Side-Chain Replacements in a Minibinder Against a Four-Helix Bundle Protein

The binder covered a helical face of a four-helix bundle protein from Myxococcota, where leucines, valines and glycines lay among charged residues. The binder itself had 63 residues, forming two helices joined by a loop.

Target sequence: MGSAKPGRDARRSPKELAMHLHILDDIVETVGTIHRLCRIISRQDPDLSRQMKRAVNSVGLNAGEGLSARGGNRTVRIESAMASGREVILGLRIAGAAGYLDAERVARQVDSLDRIVATLYKLAYRPA

Starting binder sequence: MKMTKKEKIKELAELFAKLSKRFERRAEEYADDDDDDSVPYRSLLLQLIAFVKNSEKALRRLL

All structures and binding outcomes here were predicted by computer, and none was measured. Each design was made from, and compared with, the best one so far, called the baseline. Replacements always refer to the binder.

Design 1. R22K replaced an arginine in helix 1 that formed a salt bridge with target Asp25. Relative to the starting binder, this design was predicted to bind better. Lys22 paired with both Asp25 and Glu29 of the target, suggesting that its flexible chain suited this acidic pair. It became the baseline.

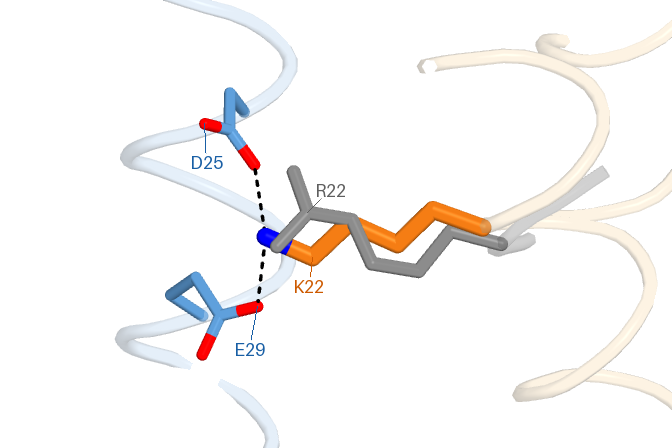
R22K beside target Asp25 and Glu29, with the old side chain gray, the new one orange and target residues blue. Here and below, any dashes link polar atoms that lie close in one sampled model; a bond that most other predictions lack is treated as absent in the text.

Design 2. L45H and F51L altered helix 2, where Leu45 rested on target Val28 and Phe51 on target His20 and Leu24. Predicted binding was diminished. No reliable binding arrangement emerged. A polar histidine may have suited the valine poorly, although the two replacements were not tested separately.

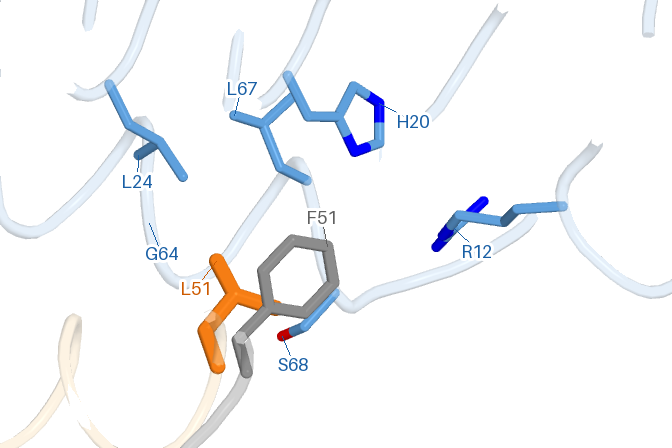
F51L near target His20, Leu24 and Leu67.

Design 3. L19Y enlarged a helix 1 leucine lying against target Leu21 and Asp25. This binder was expected to bind more weakly than the baseline. Its placement was uncertain, leaving no contacts to explain the loss.

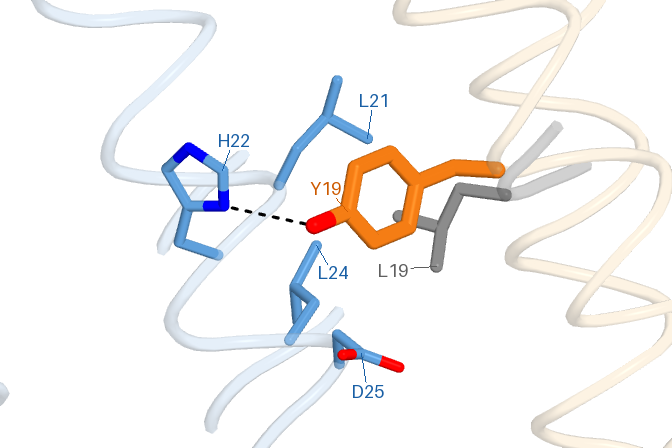
L19Y near target Leu21, His22 and Asp25.

Design 4. F16Y, F23Y, P40R and L44E came together. Phe16 had touched target Leu17 and Leu21; Phe23, target Leu24, Asp25 and Val28; Pro40, target Asn57; and Leu44, target Gly60 and Leu61. The changes badly hurt predicted binding. The binder could not be placed reliably, perhaps because hydroxyls and a carboxylate were costly to bury against nonpolar surface.

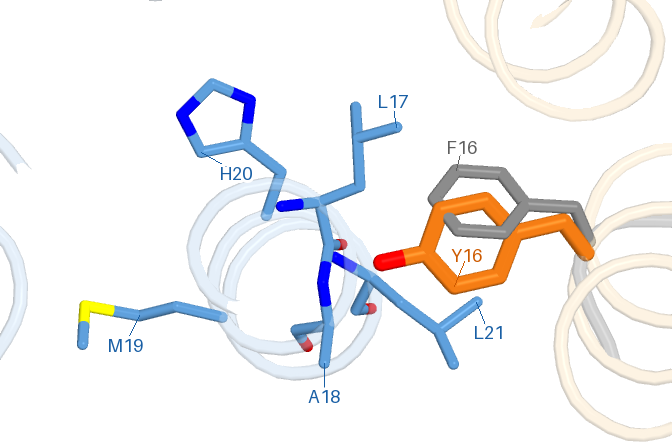
F16Y near target Leu17 and Leu21, with the variant superimposed on the earlier design's pose.

Design 5. L15I and R26F replaced a leucine touching target Leu21 and an arginine paired with target Glu29. The outcome was a large loss of predicted binding. No dependable complex was modelled. Phenylalanine could not form the salt bridge, though the isoleucine may also have contributed.

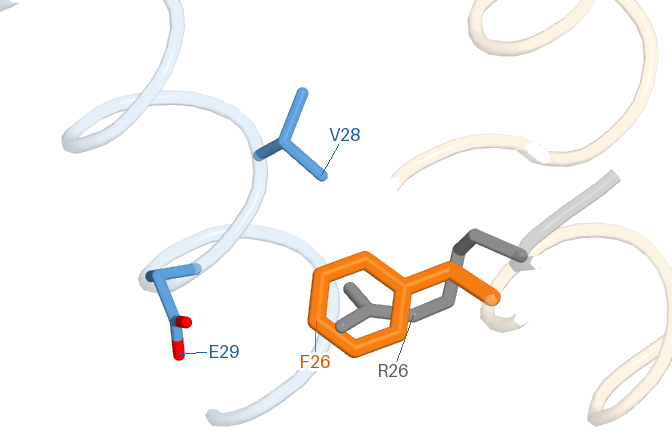
R26F near target Val28 and Glu29.

Design 6. F51V shrank the aromatic residue that lay on target His20 and Leu24. Relative to the baseline, predicted binding improved. Val51 only grazed target Leu24, Gly64 and Ser68, so new contacts did not explain the gain; a smaller residue may have let the helix settle more easily. The replacement was retained.

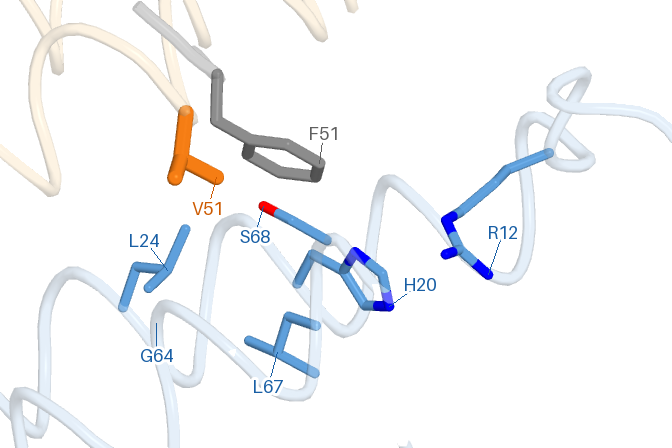
F51V near target Leu24, Gly64 and Ser68.

Design 7. R26T exchanged the partner of target Glu29 for a short, neutral residue. Predicted binding was greatly diminished. The model found no convincing placement. This single replacement, consistent with design 5, suggested that arginine's reach and positive charge mattered here.

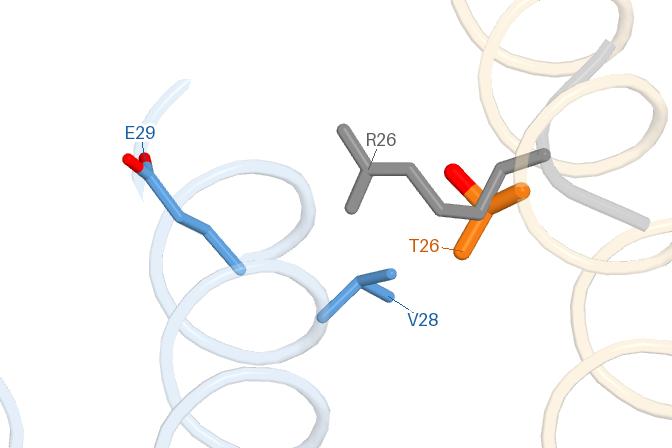
R26T near target Val28 and Glu29.

Design 8. F16L, L44M, L45F and L59F exchanged one hydrophobic residue for another at each site. Phe16 had contacted target Leu17 and Leu21; Leu44, target Val31, Gly60 and Leu61; Leu45, target Val28; and Leu59, target Leu17. This binder was expected to bind far more weakly. Its position was unresolved, but the result suggested that shape mattered as well as hydrophobicity.

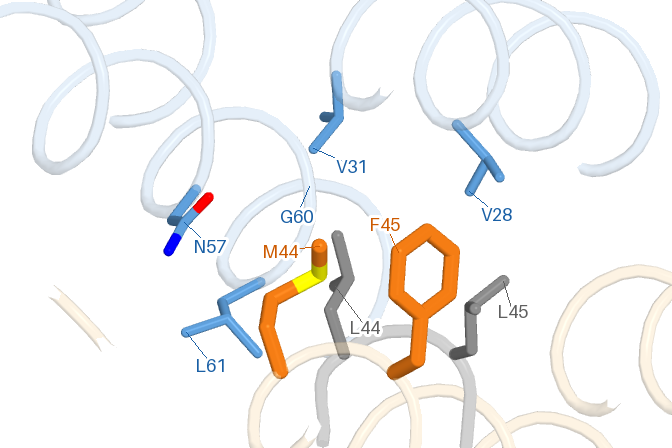
L44M and L45F near target Val28, Val31, Gly60 and Leu61.

Design 9. F23H replaced the ring covering target Leu24, Asp25 and Val28. The change sharply weakened predicted binding. No trustworthy pose remained. Histidine, smaller and more polar, was probably a poor cover for this largely nonpolar patch.

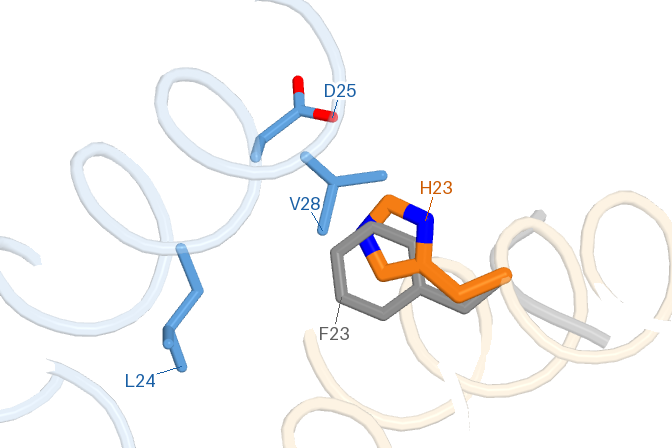
F23H near target Leu24, Asp25 and Val28.

Design 10. I9M, D37E, L44F and S55R were combined. Ile9 and Ser55 had grazed target Pro14 and Leu17, respectively. Asp37 had bonded to target His35 and Lys53, and Leu44 had covered target Val31, Gly60 and Leu61. The result was a loss of predicted binding. The binder shifted: Phe44 added target Asn57 and Arg55 hydrogen-bonded to target Ser68, but the salt bridges to target Lys53 and Glu29 from positions 37 and 22 disappeared. Those losses may have outweighed the additions.

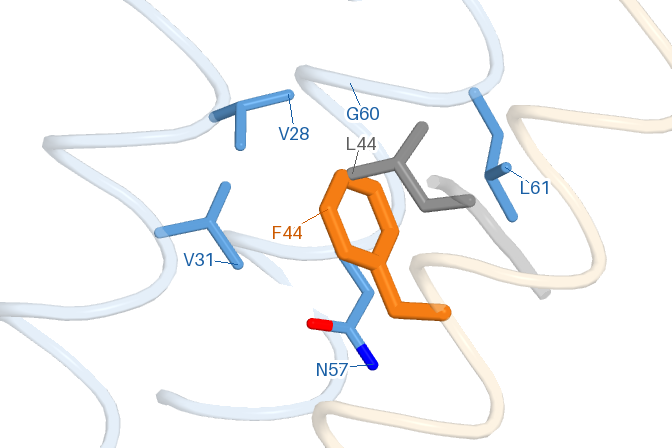
L44F near target Val31, Asn57, Gly60 and Leu61.

Design 11. D35K reversed a loop charge paired with target Arg39. Y41F removed the hydroxyl from a tyrosine that touched target Val31 and Gly32 and hydrogen-bonded to the target's Val28 backbone. The design was predicted to bind better than the baseline. Lys35 had no stable partner, while Phe41 spread across target Val28, Val31, Gly32 and His35. Broader packing was a plausible cause, though neither replacement was isolated. Both were carried forward.

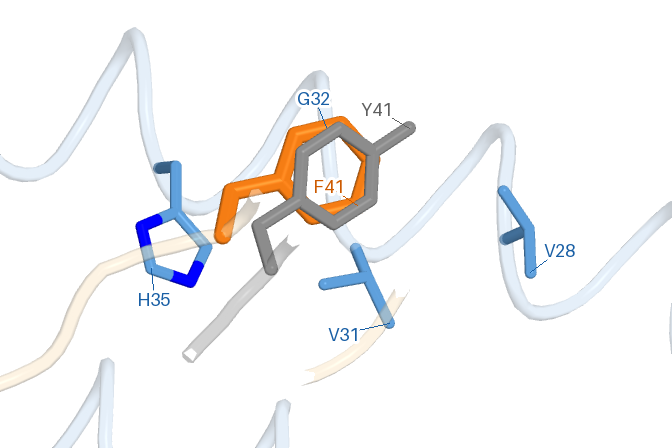
Y41F near target Val28, Val31, Gly32 and His35.

Design 12. L15N, F16Y, F23L and L59A came next. Leu15 and Leu59 had only brushed target Leu21 and Leu17, respectively; Phe16 had lain on target Leu21 and Leu67, and Phe23 on target Leu24 and Val28. Predicted binding declined. Tyr16 gained hydrogen bonds to the target backbone but left Leu67, and Leu23 lost target Leu24. Reduced hydrophobic coverage may have been responsible.

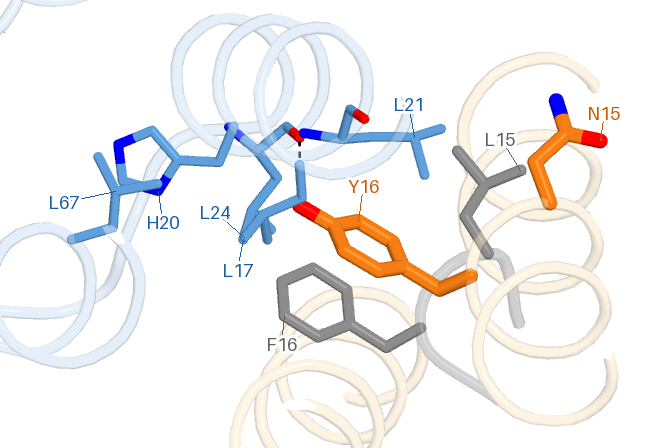
F16Y and L15N near target Leu17, Leu21 and Leu67.

Design 13. L12V, L19Y, V39I and V51Y were made together. Leu12 had covered target Pro14, Leu17 and Ala18; Leu19, target Leu21 and Asp25; Val39, target Lys53 and Arg54; and Val51, target Gly64. This binder was expected to bind much more weakly. Tyr19 added target His22, but Val12 kept only Pro14, Ile39 traded its packing for a backbone bond to target Asn57, and Tyr51 scarcely reached Gly64. Lost packing at several sites offered a likely explanation.

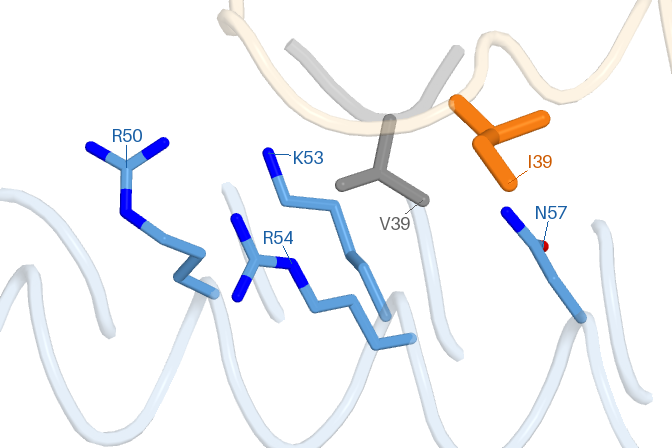
V39I near target Lys53, Arg54 and Asn57.

Design 14. S55L replaced a helix 2 serine at the edge of target Leu67 and Ser68. The change hurt predicted binding. Leu55 made only glancing contacts with target His20, Leu24 and Leu67, while binder Phe16 moved from Leu67 to target Leu17. In this setting, the added bulk apparently rearranged its neighbors without seating well itself.

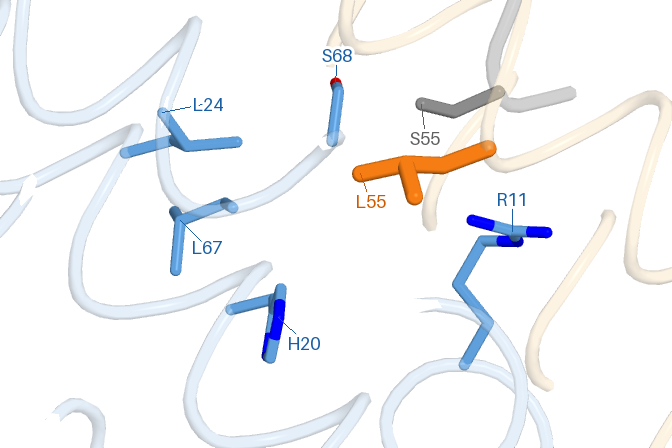
S55L near target His20, Leu24, Leu67 and Ser68.

Design 15. N54E placed a charge at a helix 2 position with no lasting target contact. The outcome was no real change in predicted binding. Glu54 also stayed clear of the target, which probably explained the tolerance. The baseline kept Asn54.

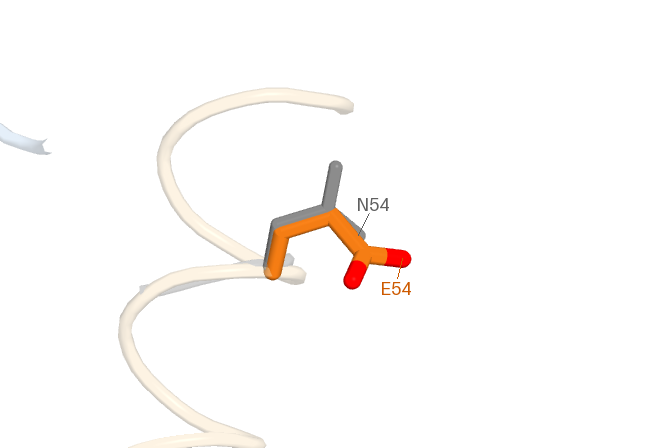
N54E, with no target residue close enough to be drawn.

Design 16. V39R, L45D, Q47F and S55N were combined. Val39 had rested on target Lys53 and Arg54, and Gln47 on target Leu61; Leu45 had grazed target Val28, and Ser55 target Leu67 and Ser68. Relative to the baseline, predicted binding was far worse. Phe47 added target Gly64 and Glu65, and Asn55 bonded to target His20, but binder Arg39 and Asp45 found no steady partners. Placing a positive charge by basic residues and a negative one by a valine was probably unfavorable.

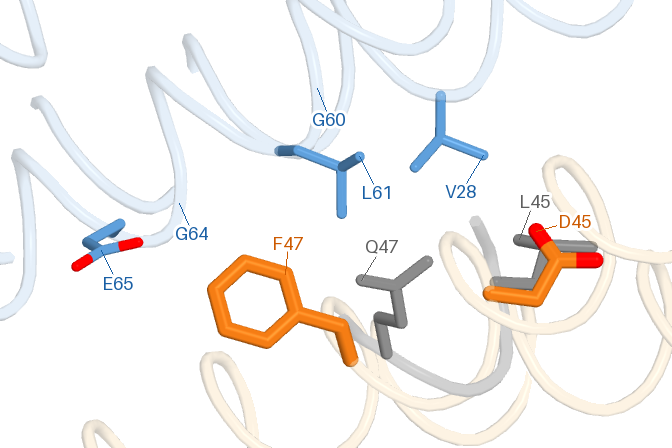
Q47F and L45D near target Val28, Leu61, Gly64 and Glu65.

Design 17. L19Y, P40S, V52L and S55L came together. Leu19 had touched target Leu21 and Asp25, and the Pro40 backbone had bonded to target Asn57. Val52 had skimmed target Leu24, and Ser55 target Leu67 and Ser68. Predicted binding was enhanced. Tyr19 added packing and a hydrogen bond with target His22, Ser40 kept the backbone bond, Leu52 reached target Leu21, and Leu55 settled on Leu67 and Ser68. Since L19Y and S55L had each lowered predicted binding alone, their fit evidently depended on the surrounding residues. All four were retained.

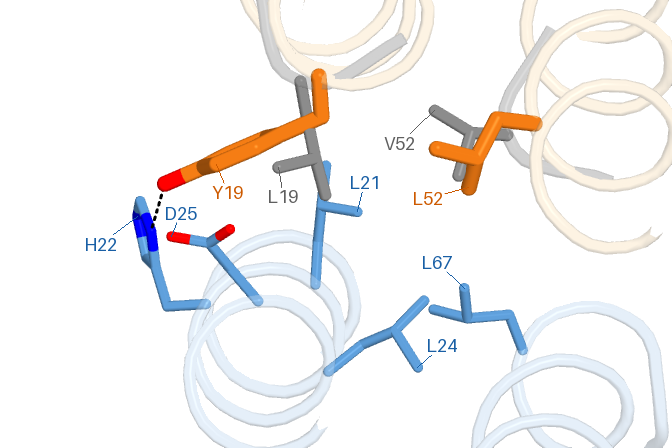
L19Y and V52L near target Leu21, His22, Leu24 and Asp25.

Design 18. S40N, F41Y, L48F and L52F enlarged four residues. Ser40 had bonded to target Asn57; Phe41 had covered target Val28, Val31, Gly32 and His35; and Leu48 and Leu52 had touched target Leu24 and Leu21, respectively. This binder was expected to bind far more weakly. Tyr41 bonded to the Val28 backbone and both new phenylalanines touched more of the target, yet binder Phe16 lost target Leu67 and binder Val39 its bond to Asn57. Crowding was possible, but the contacts did not clearly account for so large a loss.

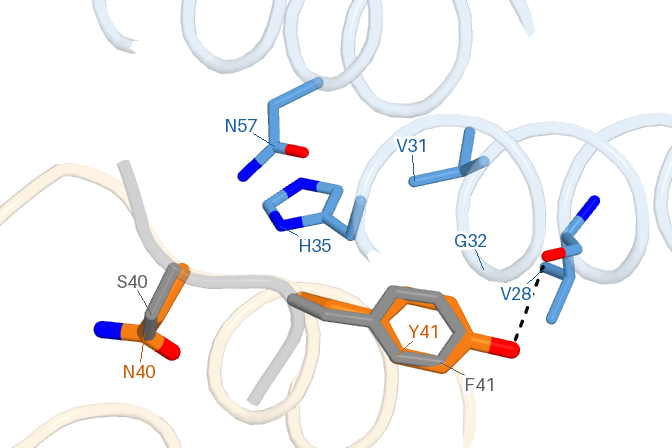
F41Y and S40N near target Val28, Val31, His35 and Asn57.

Design 17 was the best overall, with a confidently modelled interface and much better predicted binding than the starting binder. It carried L19Y, R22K, D35K, P40S, Y41F, F51V, V52L and S55L.

Final binder sequence: MKMTKKEKIKELAELFAKYSKKFERRAEEYADDDKDDSVSFRSLLLQLIAVLKNLEKALRRLL

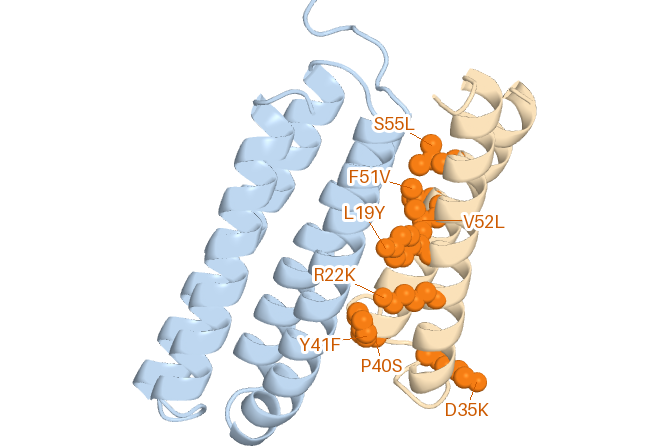
The final complex, with the target pale blue, the binder pale orange and side chains that differ from the start as orange spheres.

The predictions favored a well-fitted hydrophobic core. Binder Leu12, Leu15, Phe16 and Leu52 covered the target patch around Leu17, Ala18 and Leu21, while Phe23, Phe41, Leu44 and Leu48 covered target Leu24, Val28, Val31, Gly60 and Leu61. Position 51 did better with valine than phenylalanine. Tyr19 against target His22 and Leu55 against target Leu67 were favored only in combination with Ser40 and Leu52.

Around this core, the predictions favored complementary charges: binder Lys22 and Arg26 facing target Asp25 and Glu29, and binder Asp33 and Asp37 facing target Arg39 and Lys53. The loop backbone at binder positions 39 and 40 bonded to target Asn57. Single replacements argued most clearly against giving up Arg26 or the nonpolar ring of Phe23. Combined replacements suggested avoiding charges at positions 39, 44 and 45, shortening Leu12, and adding several bulky rings to helix 2 at once.